Client: The target is the HTH-type transcriptional regulator Xre, from Eubacteriales: MFGRRLRLLRELRRLTQEELSERLGVERTRYNKWENGVSEPSLMMLCKIADYFHVSTDYLLGRTNVLNSPGSKN

The starting nanobody, numbered sequentially along its chain, is: QVQLQESGGGLVQAGGSLRLSCAASGNISGLSFMGWYRQAPGKEREFVAAIDIDGTTAYADSVKGRFTISRDNAKNTVYLQMNSLKPEDTAVYYCASIRSSYWGQGTQVTVSS

Predicted complex (target, then binder):
């Protein structure tokens, strides 16, 4: 769930895994494991990913299909 | 070379429904990540919906609960079911191969009040 949504967001920005992992400050191999569902990021990294893409953590976690969250501050 | 052809646009009254289709042809071997964008007169093109080859979807907030993107991989066709249409949905709708930057010519959707 999370990994597939992470891939979708990366592809919307037309980024490679290497480019996005560099922008997030993680090794590409660690990032690849997230996309493939082998591991999950920390809660802090989850928030960093959400902030980078301007999407809610609810989208990343599969609780909504909407990219923009009007209530993100709550 | 890839060609994307939208169809299904038209004039519809507010509250109505339309189903857009996007058929892909040509050298389609690299097509996986597809989406719909729209552009109203005098406005910038905006994201509407996207679908990946594995069926993962995403939607703009403005169309949540009203639009549904789907795909038929055997036919290389992507659909946008548009329900509860509003006058602000009036735009030219473009199908795109997002990763490859191929775009269709667009289909006009006009929603009258």
């Amino acid at each position: 769930m999370f990994g597939r949504r992470l891939r979708l967001l990366r592809e919307l920005r037309r980024l490679t895994q290497e480019e996005l992992s560099e922008r997030l400050g993680v090794e590409r191999t660690r990032y690849n494991k997230w996309e493939n569902g082998v591991s999950e990021p920390s809660l802090m990294m989850l928030c960093k990913i959400a902030d980078y893409f301007h999407v809610s953590t609810d989208y990343l976690l599969g609780r909504t299909n909407v990219l923009n969250s009007p209530g993100s501050k709550n | 070379q890839v060609q994307l052809q939208e169809s299904g646009g038209g004039l519809v009254q507010a509250g109505g429904s339309l189903r857009l289709s996007c058929a892909a042809s040509g050298n389609i071997s690299g097509l996986s990540f597809m989406g719909w964008y729209r552009q109203a007169p005098g406005k910038e093109r905006e994201f509407v919906a996207a679908i990946d080859i594995d069926g993962t979807t995403a939607y703009a907030d403005s169309v949540k609960g009203r639009f549904t993107i789907s795909r038929d991989n055997a036919k290389n066709t992507v659909y946008l079911q548009m329900n509860s249409l509003k006058p602000e949905d009036t735009a030219v709708y473009y199908c795109a191969s997002i990763r490859s930057s191929y775009w269709g010519q667009g289909t006009q959707v006009t929603v009258s009040s």

Consultant: All structures and outcomes here are computed rather than measured, and each effect comes from comparing predicted interfaces.

Client: Would a variant with valine in place of Thr56, in CDR2, be preferred over the starting sequence?

Consultant: No, neither is predicted to bind better. Threonine rests against the target's Arg4, Arg5 and Leu8, while the similarly shaped valine keeps only the arginines. The hydroxyl seems dispensable, but the parent sequence stays.

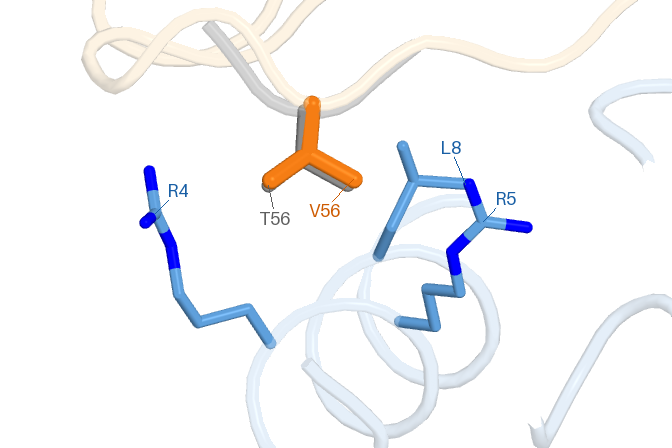
Valine in place of Thr56 by target Arg4, Arg5 and Leu8, with the old side chain gray, the new orange and target residues blue. Each close-up shows one of several predicted models, with close polar atoms joined by dashes; the description keeps to bonds found in a majority of the models.

Client: Does valine in place of Ala50, with serine in place of Thr56, hurt binding?

Consultant: Yes, predicted binding suffers, and the variant has no reliable placement. In CDR2, Ala50 only grazes the target's Leu12. Valine may crowd that spot, or serine may cover too little of the target's helix.

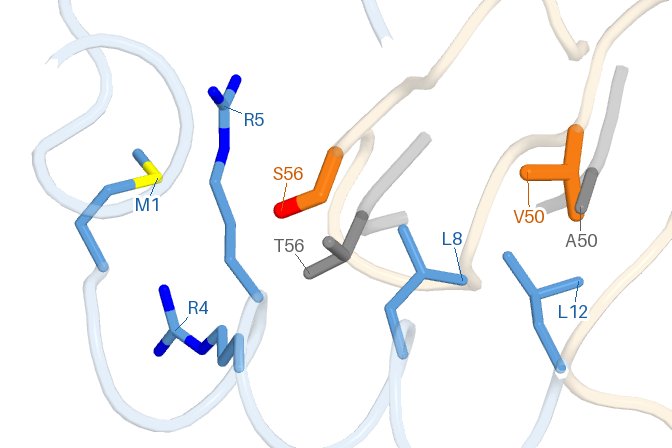
Valine in place of Ala50 and serine in place of Thr56, near target Arg4, Arg5, Leu8 and Leu12.

Client: True or false: asparagine in place of Ser32, with valine in place of Thr56, would cost some binding.

Consultant: False, it gains predicted binding and becomes the parent sequence. Valine alone is neutral, which points to Asn32 or the combination, yet neither residue at 32, in CDR1, steadily touches the target. The binder's Phe33 trades target Leu12 for Arg7, and its Asp54 loses a salt bridge to Arg4. These contacts leave the gain unexplained.

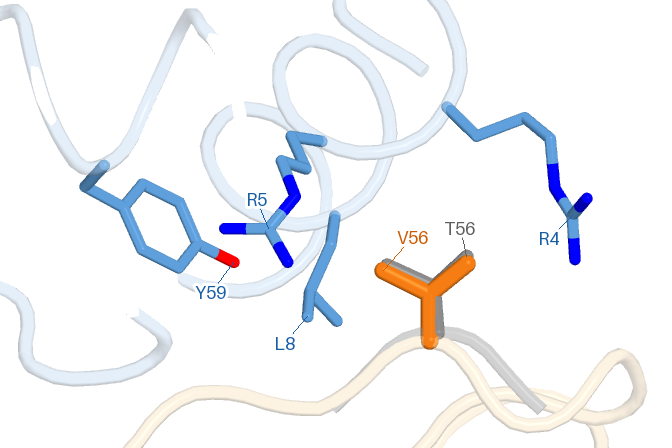
Valine in place of Thr56, beside target Arg4, Arg5, Leu8 and Tyr59.

Client: Is phenylalanine in place of Ile98, with methionine in place of Ser101, an improvement?

Consultant: No, a predicted step backward. Both new CDR3 side chains touch the target's Arg14, but the hydrogen bonds to it from Ile98's backbone and Ser101 disappear, as does the salt bridge from binder Arg99 to target Glu11. Greasy bulk seems a poor exchange for those polar links.

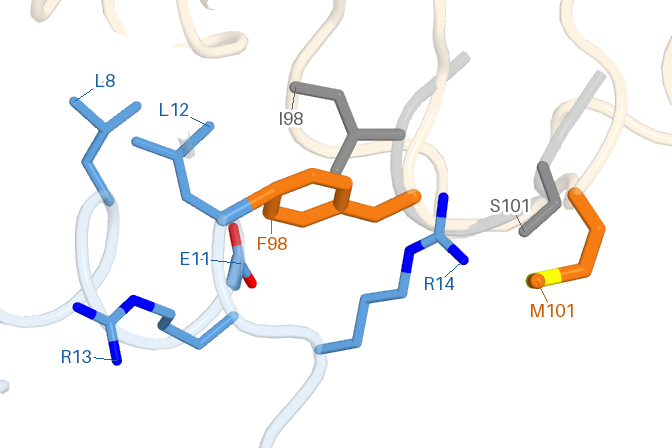
Phenylalanine in place of Ile98 and methionine in place of Ser101, near target Glu11, Leu12 and Arg14.

Client: Would alanine in place of Arg99 be preferred over the parent sequence?

Consultant: No, the parent is predicted to bind far better, and the variant finds no dependable pose. This CDR3 arginine lies against the target's Glu11 and pairs with its charge, apparently outweighing any repulsion from nearby Arg10. Alanine has neither the reach nor the charge.

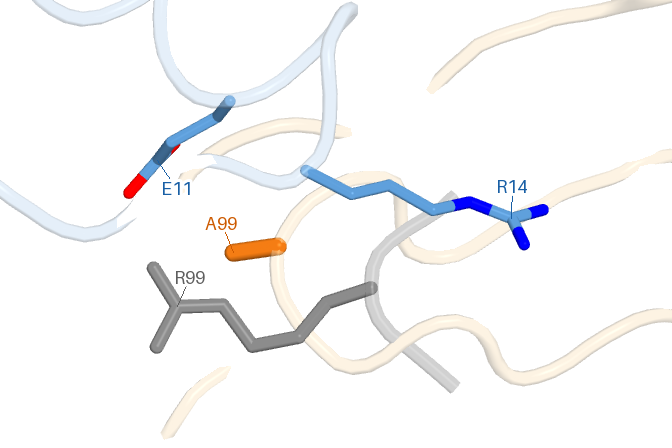
Alanine in place of Arg99, with target Glu11 and Arg14.

Client: Does isoleucine in place of Thr57, with arginine in place of Ser100, hurt binding?

Consultant: No, it is predicted to help, and both changes enter the parent sequence. In CDR2, Ile57 keeps the backbone hydrogen bond to target Tyr59 and adds packing on Asn65. In CDR3, Ser100 has no lasting contact, whereas arginine hydrogen-bonds to the target's Leu12 backbone and lies against Arg14 despite their like charges. This pair alone cannot show which change matters.

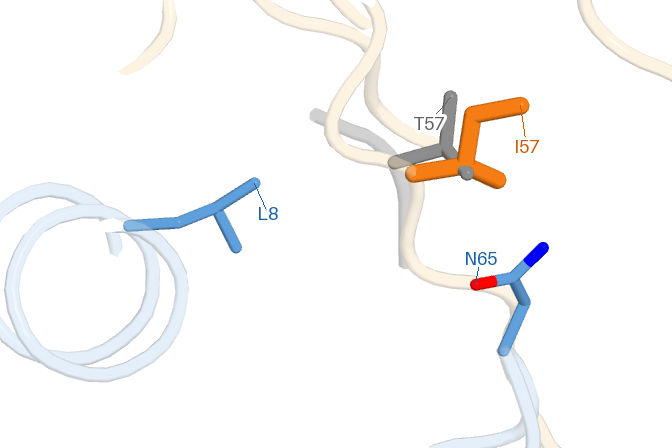
Isoleucine in place of Thr57, near target Leu8 and Asn65.

Client: True or false: histidine in place of Ile57, with glutamine in place of Ala58, would cost binding.

Consultant: True, much predicted binding is lost, along with any trustworthy pose. The binder's Ala58 nestles against target Tyr59 and Leu67, where a longer, polar side chain may not fit. Histidine could also disturb the packing on Asn65.

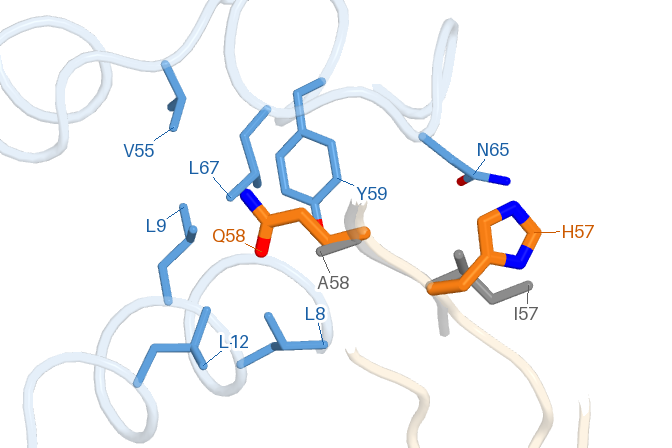
Histidine in place of Ile57 and glutamine in place of Ala58, overlaid on the parent's pose near target Tyr59, Asn65 and Leu67.

Client: Is leucine in place of Ala58, with phenylalanine in place of the binder's Tyr59, an improvement?

Consultant: No, a large predicted step backward, with no settled placement. The binder's Tyr59, in CDR2, lies against target Asn65 and Val66 and makes backbone-to-backbone hydrogen bonds with Asn65 and Leu67. Phenylalanine could in principle keep those, so I suspect leucine's bulk, though neither change is isolated.

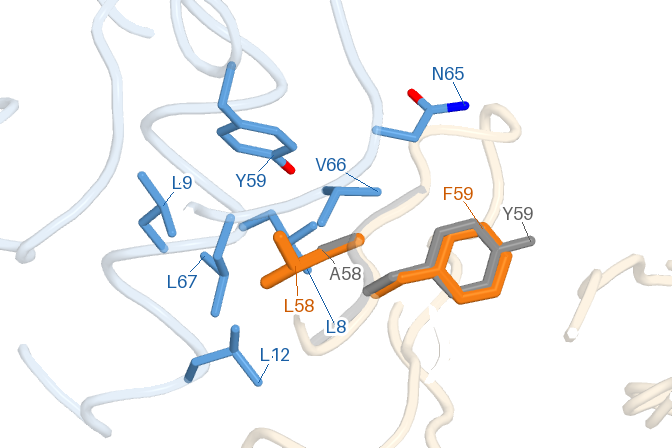
Leucine in place of Ala58 and phenylalanine in place of binder Tyr59, near target Tyr59, Asn65, Val66 and Leu67.

Client: Would leucine in place of Phe33, with arginine in place of Ala58, be preferred?

Consultant: No, the parent is predicted to bind far better, and this variant's pose is uncertain. Phe33, in CDR1, touches the target's Leu8, while arginine would bring length and charge to the hydrophobic spot by Leu67. Every enlargement of Ala58 so far fares badly, suggesting limited room, though each comes with a second change.

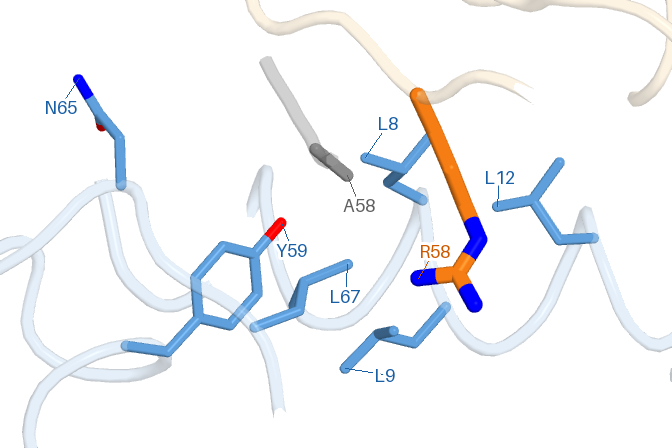
Arginine in place of Ala58, near target Leu8, Leu12, Tyr59 and Leu67.

Client: Does arginine in place of Asp54, with tryptophan in place of the binder's Tyr59, hurt binding?

Consultant: Yes, severely, and no convincing complex is predicted. In this parent, CDR2's Asp54 again pairs with the target's Arg4, so arginine would turn attraction into repulsion. Tryptophan might also crowd the target's loop at Asn65 and Val66. Either could be responsible.

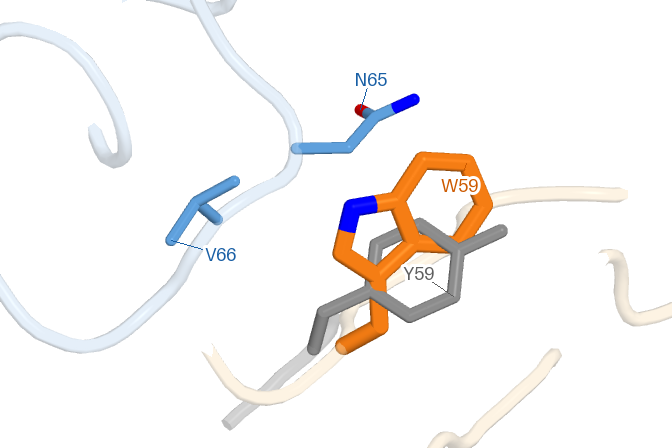
Tryptophan in place of binder Tyr59, beside target Asn65 and Val66.

Client: True or false: aspartate in place of Arg99, with leucine in place of Arg100, would cost binding.

Consultant: True, the predicted loss is large. Here Arg99 has hydrogen bonds to the target's Arg14 and Leu15 as well as its Glu11 salt bridge. Aspartate only brushes Glu11 and Arg14, and the glutamate probably repels it. Leu100 holds none of arginine's contacts.

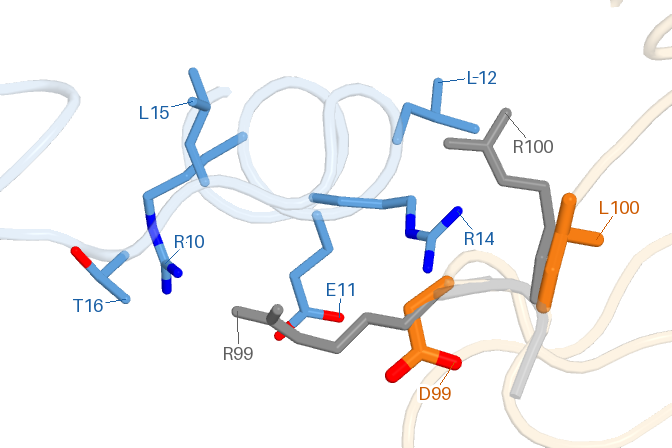
Aspartate in place of Arg99 and leucine in place of Arg100, near target Glu11, Leu12, Arg14 and Leu15.

Client: Is serine in place of Arg99 an improvement?

Consultant: No, a predicted step backward. Serine makes no stable contact, and the binder's neighboring Arg100 loses its hold on target Leu12 and Arg14. A short polar side chain apparently cannot replace the long, charged one.

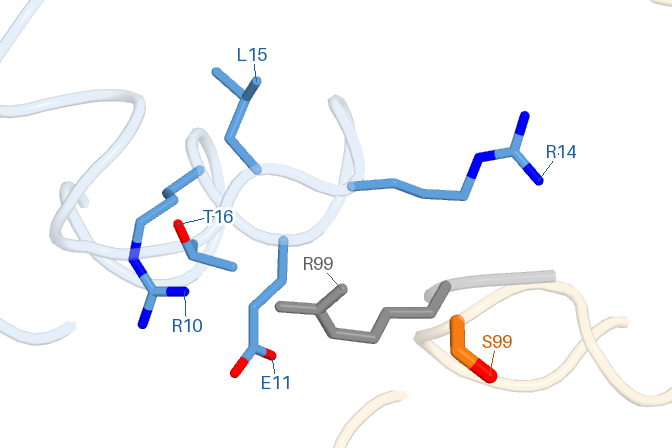
Serine in place of Arg99, near target Arg10, Glu11, Arg14 and Leu15.

Client: Would proline in place of Asp54 be preferred?

Consultant: No, the parent is predicted to bind better. Proline still touches target Arg4 but cannot form the salt bridge. The binder's Val56 also leaves target Leu8, and its Tyr59 leaves Val66. An earlier variant improves despite losing that bridge, so proline's rigid backbone may contribute.

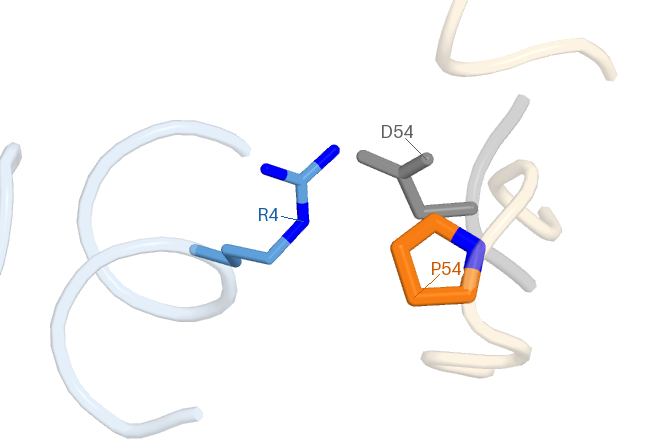
Proline in place of Asp54, next to target Arg4.

Client: Does serine in place of Arg100 hurt binding?

Consultant: No, predicted binding is essentially unchanged, and the parent keeps arginine. The contacts with target Leu12 and Arg14 go, but the binder's Ser101 regains a hydrogen bond to Arg14, perhaps compensating. This reversal suggests that Ile57 supplies most of the gain from that earlier pair.

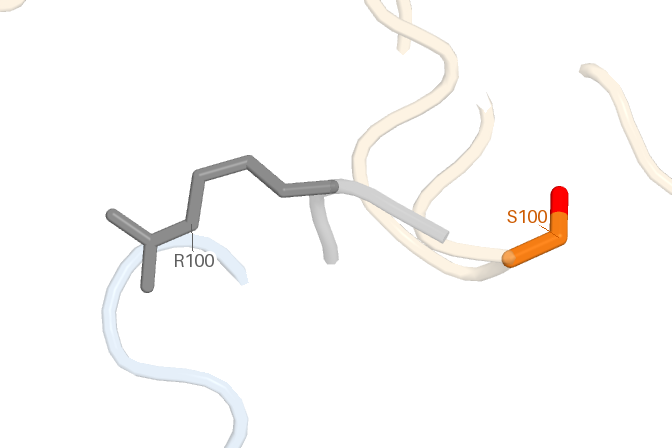
Serine in place of Arg100, with the parent overlaid on the variant's pose and no target residue near enough to draw.

Client: True or false: phenylalanine in place of Arg99 would cost binding.

Consultant: True, the predicted cost is heavy, and the binder has no credible pose. The ring offers bulk but cannot pair with the target's Glu11 or donate hydrogen bonds, so size alone seems insufficient.

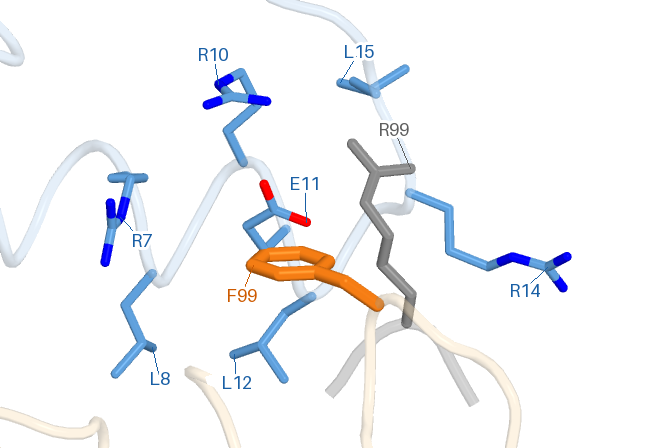
Phenylalanine in place of Arg99, overlaid on the parent's pose near target Arg10, Glu11, Arg14 and Leu15.

Client: Is histidine in place of Val56, with valine in place of Ile98, an improvement?

Consultant: No, predicted binding is far worse, with the placement unresolved. Val56 fits against the target's Arg4, Arg5 and Leu8, where a polar ring may be too large. Shortening Ile98 could also weaken its contact with Glu11, and the two effects cannot be separated.

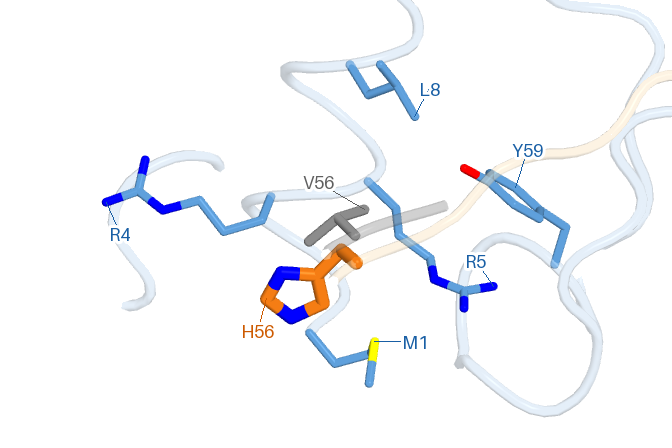
Histidine in place of Val56, near target Arg4, Arg5 and Leu8.

Client: Would valine in place of Phe33 be preferred?

Consultant: Yes, it is predicted to bind better and becomes the parent sequence. Valine keeps the contact with target Leu8 and adds Glu11, while the binder's Ala50 now reaches Leu12. The smaller side chain may let the helix settle closer, even though binder Asp54 releases Arg4 and Ile98 leaves Glu11.

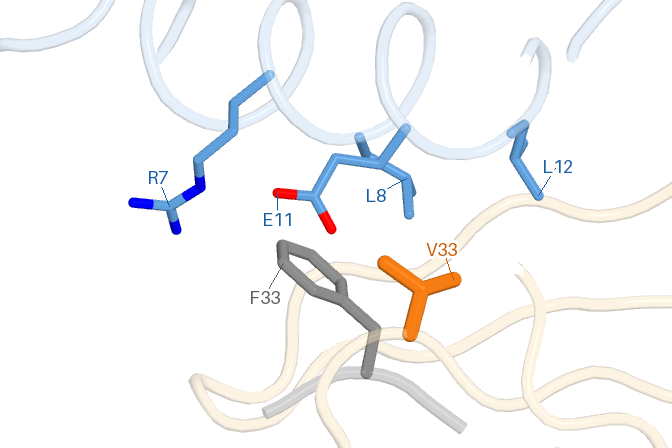
Valine in place of Phe33, near target Arg7, Leu8, Glu11 and Leu12.

Client: Does phenylalanine in place of Ile98, with alanine in place of Arg99, hurt binding?

Consultant: Yes, predicted binding drops. Phenylalanine touches target Leu12 as isoleucine does, but alanine meets Glu11 without a salt bridge. The binder's Asn32 gains a hydrogen bond to Glu11, while Ala50 loses Leu12. The missing charge is a likely cause, in line with the other changes at 99.

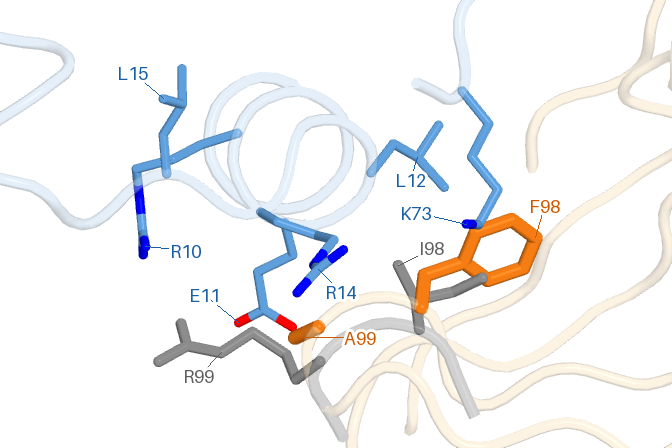
Phenylalanine in place of Ile98 and alanine in place of Arg99, near target Glu11, Leu12 and Arg14.

Client: Which design is best overall?

Consultant: The one carrying Asn32, Val33, Val56, Ile57 and Arg100. It is predicted to bind far better than the start, with a confidently modelled interface: QVQLQESGGGLVQAGGSLRLSCAASGNISGLNVMGWYRQAPGKEREFVAAIDIDGVIAYADSVKGRFTISRDNAKNTVYLQMNSLKPEDTAVYYCASIRRSYWGQGTQVTVSS

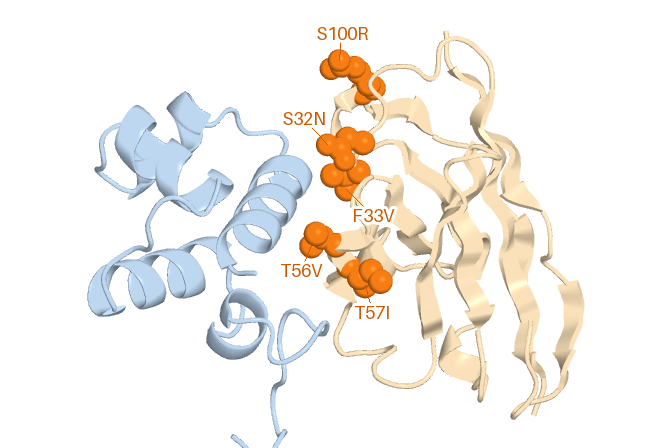
The final complex, target pale blue and binder pale orange, with side chains that differ from the start as orange spheres.

Client: What does this target want from a binder?

Consultant: Along the target's helix, the predictions favor modest hydrophobic side chains: binder Val33 and Val56 on Leu8, with Ala50 and Ile98 on Leu12. They also favor complementary charges, most clearly binder Arg99 against target Glu11, while Asp52 and Asp54 both pair with target Arg7 in the final design.

At the target's Tyr59 and the loop from Asn65 to Asn68, they favor backbone hydrogen bonds from binder Ile57 and Tyr59, with a small Ala58 between them. Framework residues complete that patch, Phe47 on target Leu67, and Asp61 and Lys64 on Val66. Binder position 100 accepts serine or arginine.

The predictions argue against replacing Arg99 or putting proline at 54. Less certainly, because those changes come in pairs, they disfavor enlarging Ala58, rings at 56 or 98, and a positive charge at 54.